# Shaping a nanobody against ribosomal protein bS6

A tryptophan sits on the β-sheet of bS6, a protein of the small ribosomal subunit, among hydrophobic and charged side chains and near a tyrosine-bearing loop. This surface is our target. All structures and binding effects here are computed predictions, not experimental findings.

Target: MRKYEVMYIIRPNIDEESKKAVIERFNNVLTSNGAEITGTKDWGKRRLAYEINDFRDGFYQIVNVQSDAAAVQEFDRLAKISDDIIRHIVVKEEE

Starting nanobody: QVQLVESGGGLVQPGRSLRLSCAASGYTGTIYWMAWYRQAPGKQRELVASIDYDGNTNYADSVKGRFTISRDNGKNTVYLQMNSLKPEDTAVYYCNVNDEGYWGQGTQVTVSS

In silico complex, binder last:
């Protein structure tokens, strides 16, 4: 098992209840695939480094996990097809 | 505290090249984005190029094909290779990390005959 950090950005035109549901959904994707969530951080609403079509900002979430690669691969697959996730980055932590 | 130090600017003739660098020190955590902005006198600061942790890049239309952004994740350093410089590229160039509101002093680029 390895340490990973997952950063993802939720679309800005989302109400608070729906945003919470997205966060819960993607946490469950990780835990259902064998990950242990070791920390989370809500960075709040931030501007994007560049405009992505209809979006100039979004809600940043950071999740630290300990898992096999399978959990982060499934997160990656589902995030890519989600209408609510506009960007995500998976960082494999050294050590 | 976080410090951003830009370097590599100068006075050059049109058609020449410069390479900018920016080191981010004192930053704790992962730098997911690094970017170059520029600001010419009397104008608003504009995004020039950005690069994410995975190496995906984005460029302003005015610099596409001439400028190349790159990064060294191990040193928290971002670079801008600026080829075929034009007078319109004259500005103070700033780097930025994670779209945070901290800015360094910038580095002046002047392209003039």

Numbering is sequential along each chain, not by an antibody scheme. Every change is made in the binder, on the best design so far.

## Round 1: G29E, D52W, Y53I

The binder's Gly29, in CDR1, has no steady contact. In CDR2, Asp52 forms a salt bridge with the target's Arg87, and Tyr53 lies against its Ile89 and Val91. The changes render the binder far stickier in the model, and all are kept.

Trp52 spreads over the target's Met7, Ile9, Leu48, Arg87 and Ile89, while Ile53 still meets Ile89. Glu29 touches the target's Trp43 and pairs with Lys41, despite the like charge of nearby Glu5. Burying hydrophobic surface and adding a charge pair may both help.

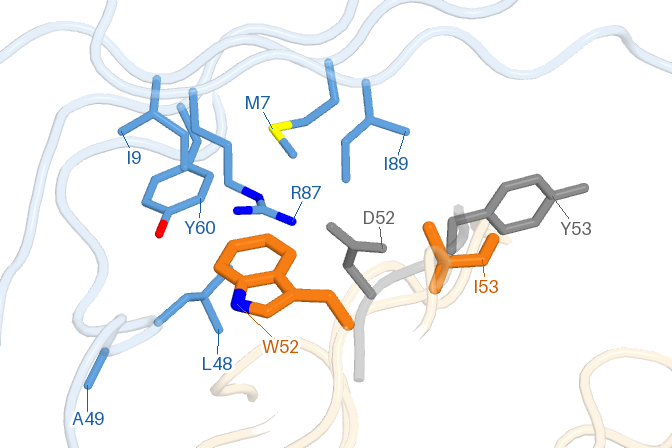
D52W and Y53I by the target's Met7, Arg87 and Ile89, with old side chains gray, new ones orange and target residues blue. In every panel, a dashed line is a polar contact in that particular model; the text follows the consensus of the predictions, so the two can differ.

## Round 2: D54E, N98T

The binder's Asp54 now pairs with the target's Arg87. Asn98, in CDR3, rests on the target's Trp43 and hydrogen-bonds through its backbone to Arg46. The variant shows a large loss of predicted affinity and is dropped.

No reliable pose emerges. A longer acid or a β-branched threonine might fit poorly.

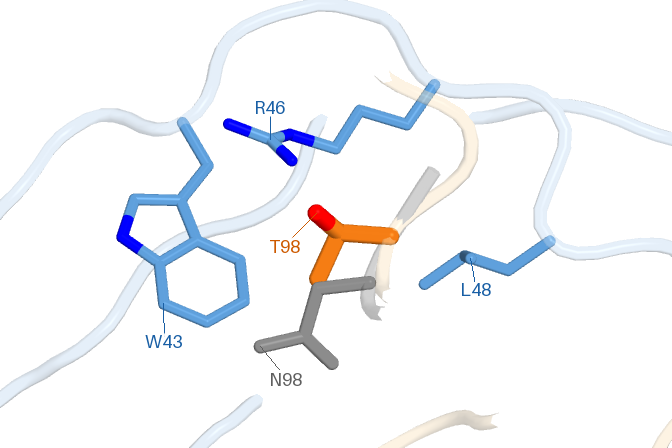
N98T overlaid on the earlier pose, by the target's Trp43 and Arg46.

## Round 3: Y32R, D54N

Tyr32, in CDR1, hydrogen-bonds to the target's Glu5 and covers Met7, Trp43, Ile89 and Val91; Asp54 pairs with its Arg87. Given these changes, the model expects greatly diminished binding.

The complex cannot be placed confidently. Arginine would bring charge into a greasy patch, and neutral asparagine cannot form a salt bridge.

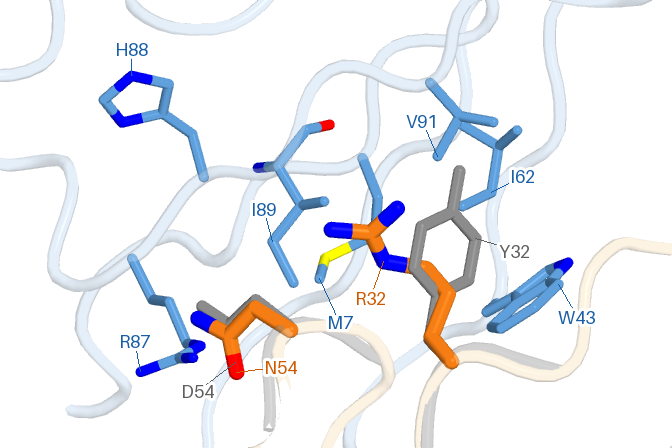
Y32R and D54N overlaid on the earlier pose, by the target's Met7, Trp43 and Arg87.

## Round 4: W33Y, I53M, E100R

The binder's Trp33 touches the target's Leu48, Ile53 touches its Ile89, and Glu100 pairs with its Arg46. These changes greatly weaken the predicted interaction.

Tyr33 meets the target's Ala49 instead, and Met53 its Val91. Arg100 sets positive charge against the target's Arg46, a plausible penalty, and Glu29 loses its salt bridge.

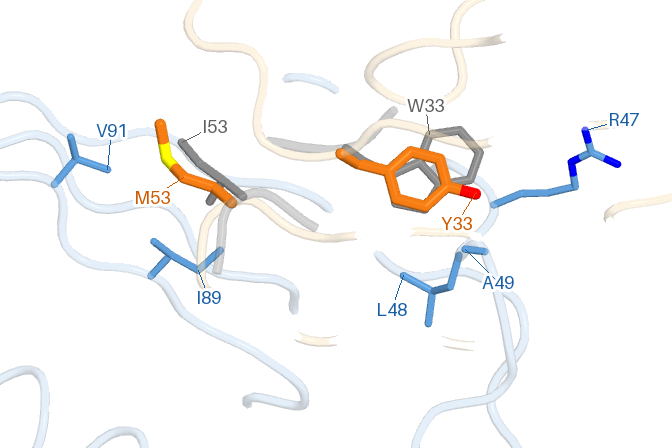
I53M and W33Y near the target's Ala49, Ile89 and Val91.

## Round 5: W33Y, W52L

Trp33 contacts the target's Leu48, and Trp52 spans the patch around its Met7 and Ile89. Once both are replaced, the nanobody becomes a much weaker predicted binder.

Tyr33 again meets the target's Ala49, while Leu52 reaches only its Tyr50 and Arg87. Leucine is hydrophobic but probably too small for this patch, although W33Y may share the blame.

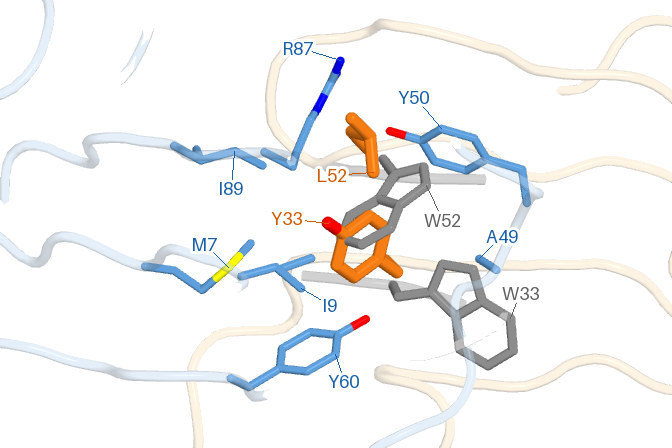
W52L and W33Y near the target's Met7, Tyr50 and Arg87.

## Round 6: Y32F, N58D, E100G

Tyr32 hydrogen-bonds to the target's Glu5, Asn58 in CDR2 lies against its Tyr50 and Glu51, and Glu100 pairs with its Arg46. The changes make the modelled binder less sticky.

Phe32 stays on the target's Met7 and Trp43 but lacks the hydroxyl for Glu5. Asp58 keeps only the target's Tyr50, and Gly100 makes no steady contact. The missing polar bonds may explain the decline.

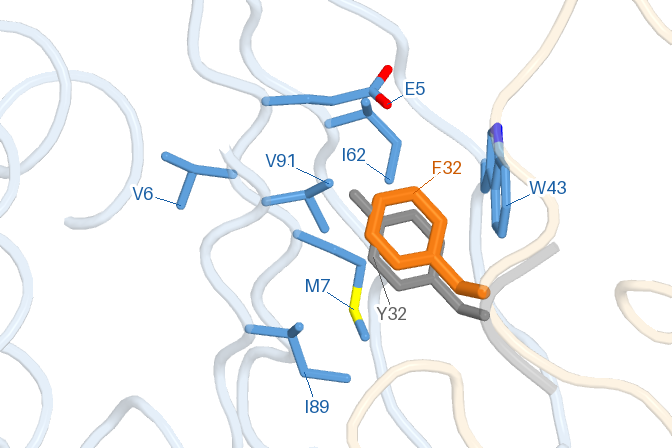
Y32F among the target's Glu5, Met7, Trp43 and Ile62.

## Round 7: E29F, W52D

Glu29 pairs with the target's Lys41, and Trp52 covers its hydrophobic patch. Compared with the best design so far, the variant loses a great deal of predicted affinity.

The pose shifts. Phe29 touches the target's Lys41 and Trp43 without a salt bridge, Asp52 finds no steady partner, and Ile53 leaves the target's Ile89. This fits the idea that tryptophan anchors CDR2.

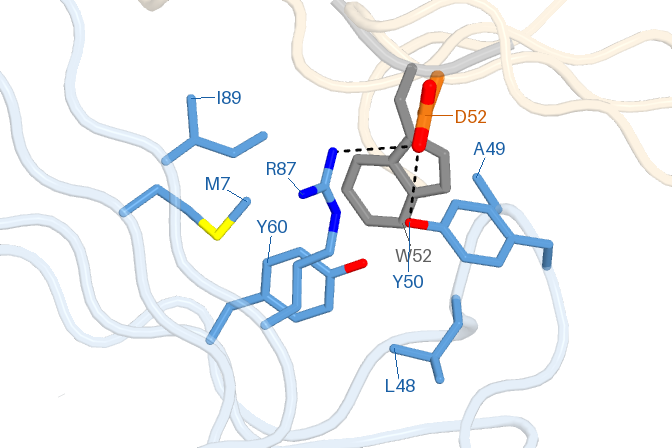
W52D near the target's Met7, Arg87 and Ile89.

## Round 8: W33A, N58Q, E100Q

Trp33 meets the target's Leu48, Asn58 its Tyr50 and Glu51, and Glu100 its Arg46. With these changes, the model expects diminished binding.

Ala33 has no steady contact, Gln58 retains the target's Tyr50, and Gln100 only grazes its Arg46. Glutamine has glutamate's shape without its charge, suggesting that charge holds this last contact.

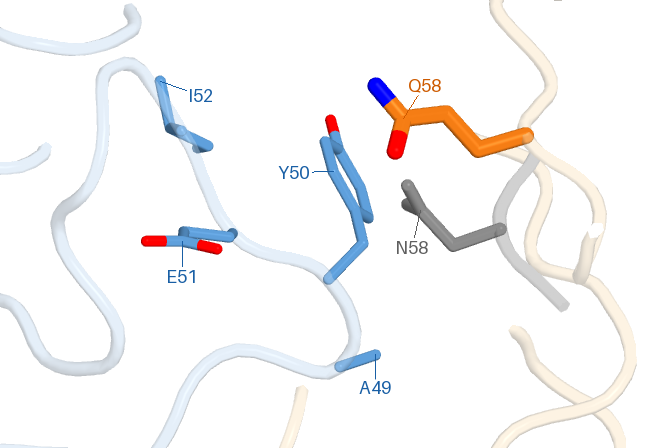
N58Q beside the target's Tyr50 and Glu51.

## Round 9: G101A

Gly101, in CDR3, has no steady contact with the target. This change strengthens the predicted interaction and is carried forward.

Ala101 makes no steady contact either. Elsewhere, Trp33 gains a hydrogen bond to the target's Tyr60, Ser50 gains one to its Ala49 backbone, and Asp99 settles against its Arg46. Alanine restricts backbone motion, so it may steady the loop.

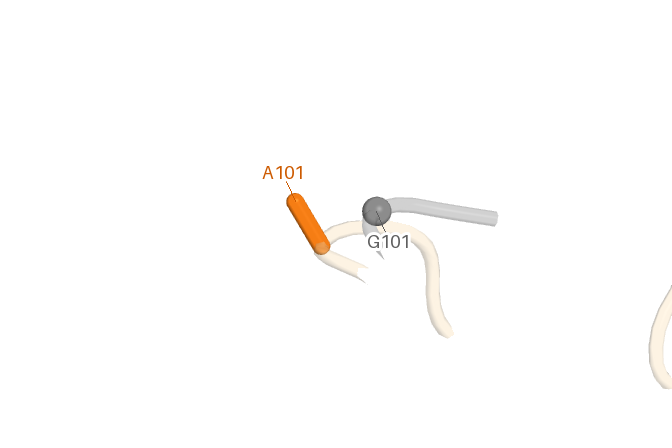
G101A, with no target residue close enough to draw.

## Round 10: S50F, N58W

In CDR2, Ser50 hydrogen-bonds to the backbone of the target's Ala49, and Asn58 touches its Tyr50. Once both changes are introduced, the predicted binding becomes much weaker.

Both new rings meet the target's Tyr50, but the serine's hydrogen bond disappears, Trp33 leaves the target's Ala49, and Trp52 leaves its Leu48. The added bulk may displace its neighbours.

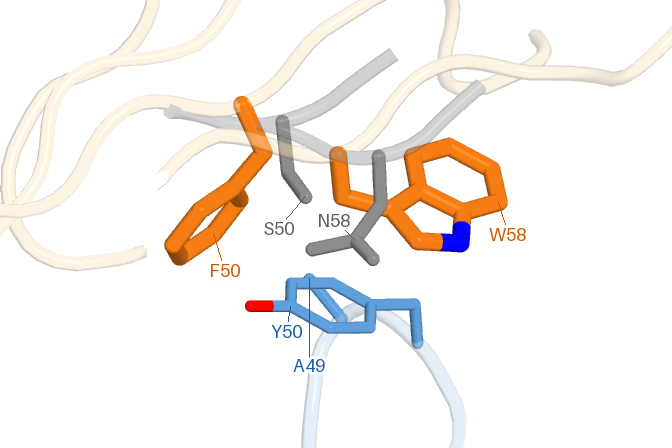
S50F and N58W by the target's Ala49 and Tyr50.

## Round 11: D99T

Asp99, in CDR3, lies against the target's Arg46 and Arg47, forming a salt bridge and a hydrogen bond to the backbone with the latter. The change leaves the modelled binder far less sticky.

Thr99 merely brushes these arginines, and the binder's Trp33 and Ser50 lose their hydrogen bonds. This lone change shows that the predictions depend on Asp99, probably because its carboxylate suits the basic surroundings.

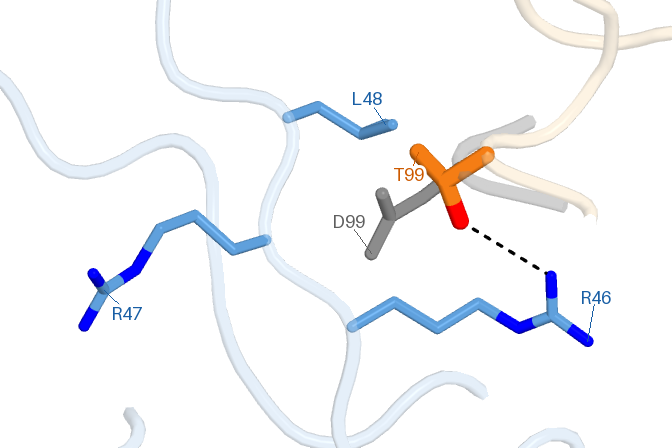
D99T by the target's Arg46, Arg47 and Leu48.

## Round 12: Y27F, Y32P

In CDR1, Tyr27 grazes the target's Trp43, while Tyr32 bonds to its Glu5 and covers the adjacent hydrophobic patch. The variant shows a steep fall in predicted affinity.

No dependable pose results. Proline removes the aromatic ring and constrains the backbone, making it the likelier cause.

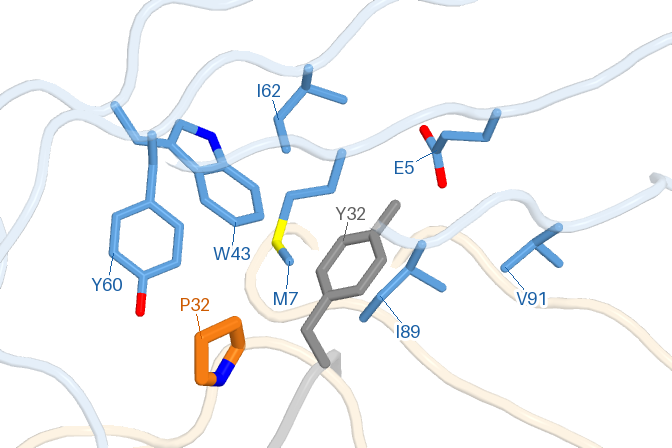
Y32P overlaid on the earlier pose, by the target's Glu5, Met7 and Trp43.

## Round 13: E29L, W33L, N58L

Glu29 pairs with the target's Lys41, Trp33 touches its Ala49 and bonds to Tyr60, and Asn58 meets its Tyr50. Given these leucines, the model expects much poorer binding.

Each leucine keeps its packing partners, but the salt bridge and hydrogen bond vanish, as does Ser50's bond to the target. Hydrophobic contact alone apparently does not compensate.

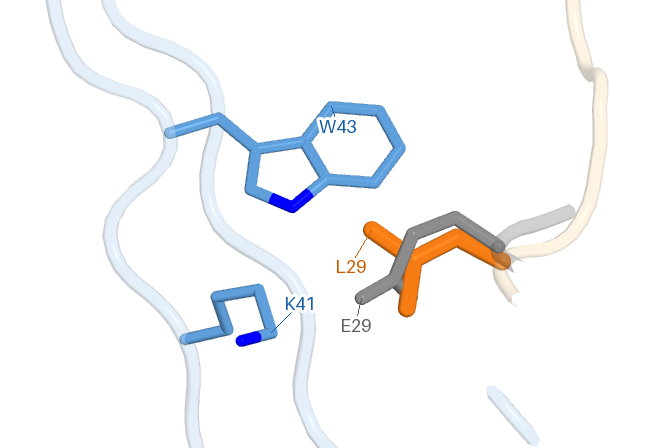
E29L against the target's Lys41 and Trp43.

## Round 14: W33I, N58T

Again Trp33 starts against the target's Ala49 and Tyr60, and Asn58 against its Tyr50. Together these changes strengthen the predicted interaction, and both are kept.

Ile33 only skims the target, and Thr58 retains its Tyr50. The binder's framework Tyr37 reaches the target's Ala49, although Ser50 loses that contact. The contacts do not clearly explain the gain. Since the Trp33 hydrogen bond is lost here too, round 13 may owe more to losing Glu29.

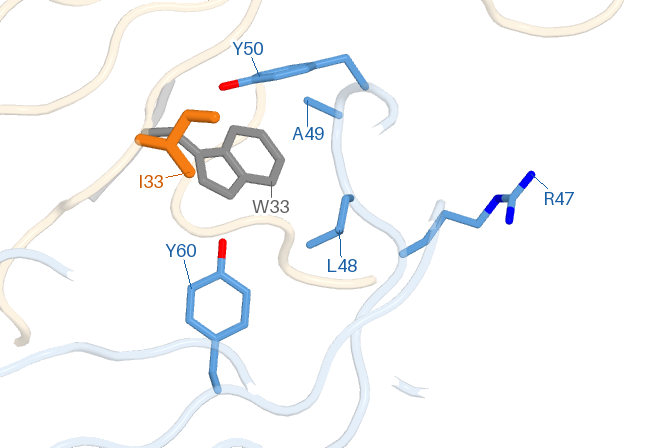
W33I near the target's Ala49, Tyr50 and Tyr60.

## Round 15: T30S, I33F, T58R

Thr30, in CDR1, hydrogen-bonds to the target's Glu5, Ile33 skims its loop around Ala49, and Thr58 touches its Tyr50. With these changes, the nanobody becomes a far weaker binder in the model.

Ser30 keeps the bond, Phe33 presses on the target's Ala49 and Tyr50, and Arg58 also meets Tyr50. However, Trp52 loses that tyrosine and Asp54 loses its salt bridge, so the larger side chains may be unseating CDR2.

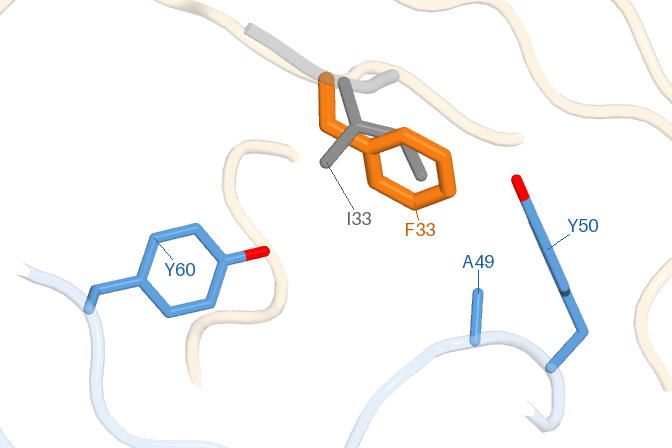
I33F beside the target's Ala49, Tyr50 and Tyr60.

## Round 16: D54S, N98Y

Asp54 pairs with the target's Arg87, and Asn98 sits by its Trp43 and Arg46. The changes make the binder far less sticky by prediction.

The pose is uncertain. Serine gives up the charge and tyrosine may crowd the site, but their effects cannot be separated.

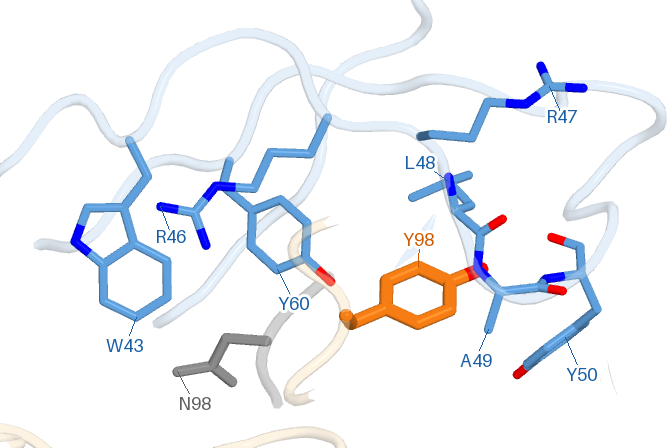
N98Y overlaid on the earlier pose, by the target's Trp43 and Arg46.

## Round 17: Y32L, I33K, I53R

Tyr32 bridges the target's Glu5 and hydrophobic patch, Ile33 lies near its Ala49, and Ile53 rests on its Ile89. Against the best design so far, predicted affinity drops sharply.

The model cannot settle on a complex. Losing the ring and adding positive charges near an arginine-rich surface could each contribute.

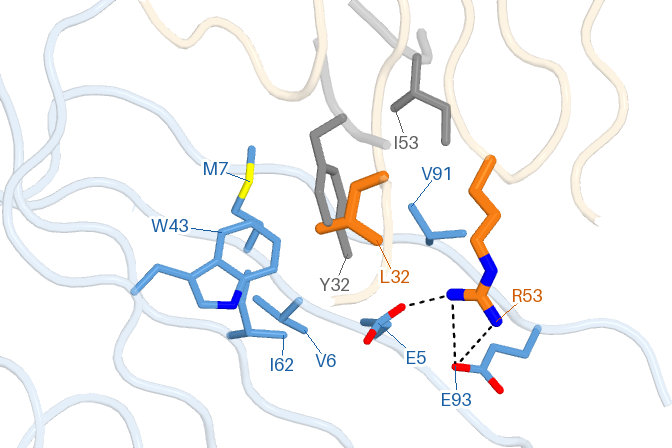
Y32L and I53R overlaid on the earlier pose, by the target's Met7, Trp43 and Val91.

## What the target wants

The best design comes from round 14 and carries G29E, W33I, D52W, Y53I, N58T and G101A. Its modelled interface is confident, and its predicted binding far exceeds the starting design's.

Final nanobody: QVQLVESGGGLVQPGRSLRLSCAASGYTETIYIMAWYRQAPGKQRELVASIWIDGNTTYADSVKGRFTISRDNGKNTVYLQMNSLKPEDTAVYYCNVNDEAYWGQGTQVTVSS

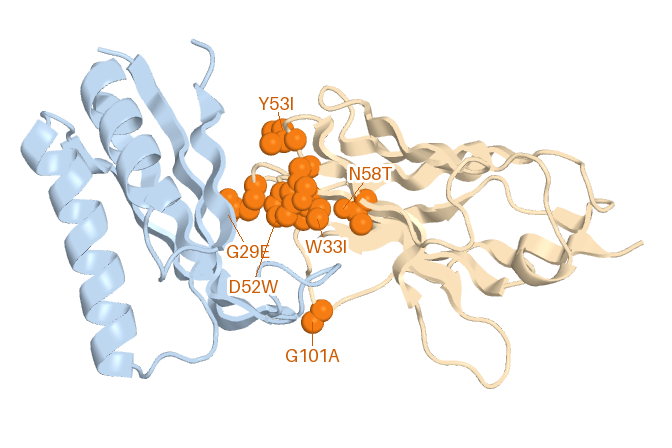
The final complex, with the target pale blue, the binder pale orange and side chains differing from the start as orange spheres.

The predictions favor large aromatics over the target's hydrophobic sheet: binder Tyr32, whose hydroxyl joins Thr30 in bonding to the target's Glu5, and Trp52, flanked by Ile53. Around them they favor acids, with binder Glu29 facing Lys41, Asp54 facing Arg87, and Asp99 and Glu100 by Arg46. In the final model, Asp99 also bonds to the target's Tyr60 and Ala49 backbone.

They further favor keeping the binder's Asn98 against the target's Trp43, pairing Ile33 with Thr58 beside the target's loop, and placing alanine at 101. They disfavor removing the acids, shrinking the aromatics, adding positive charge, or putting large rings at binder positions 50 and 58. Only G101A and D99T were tested alone, so the other preferences are inferred from combined changes.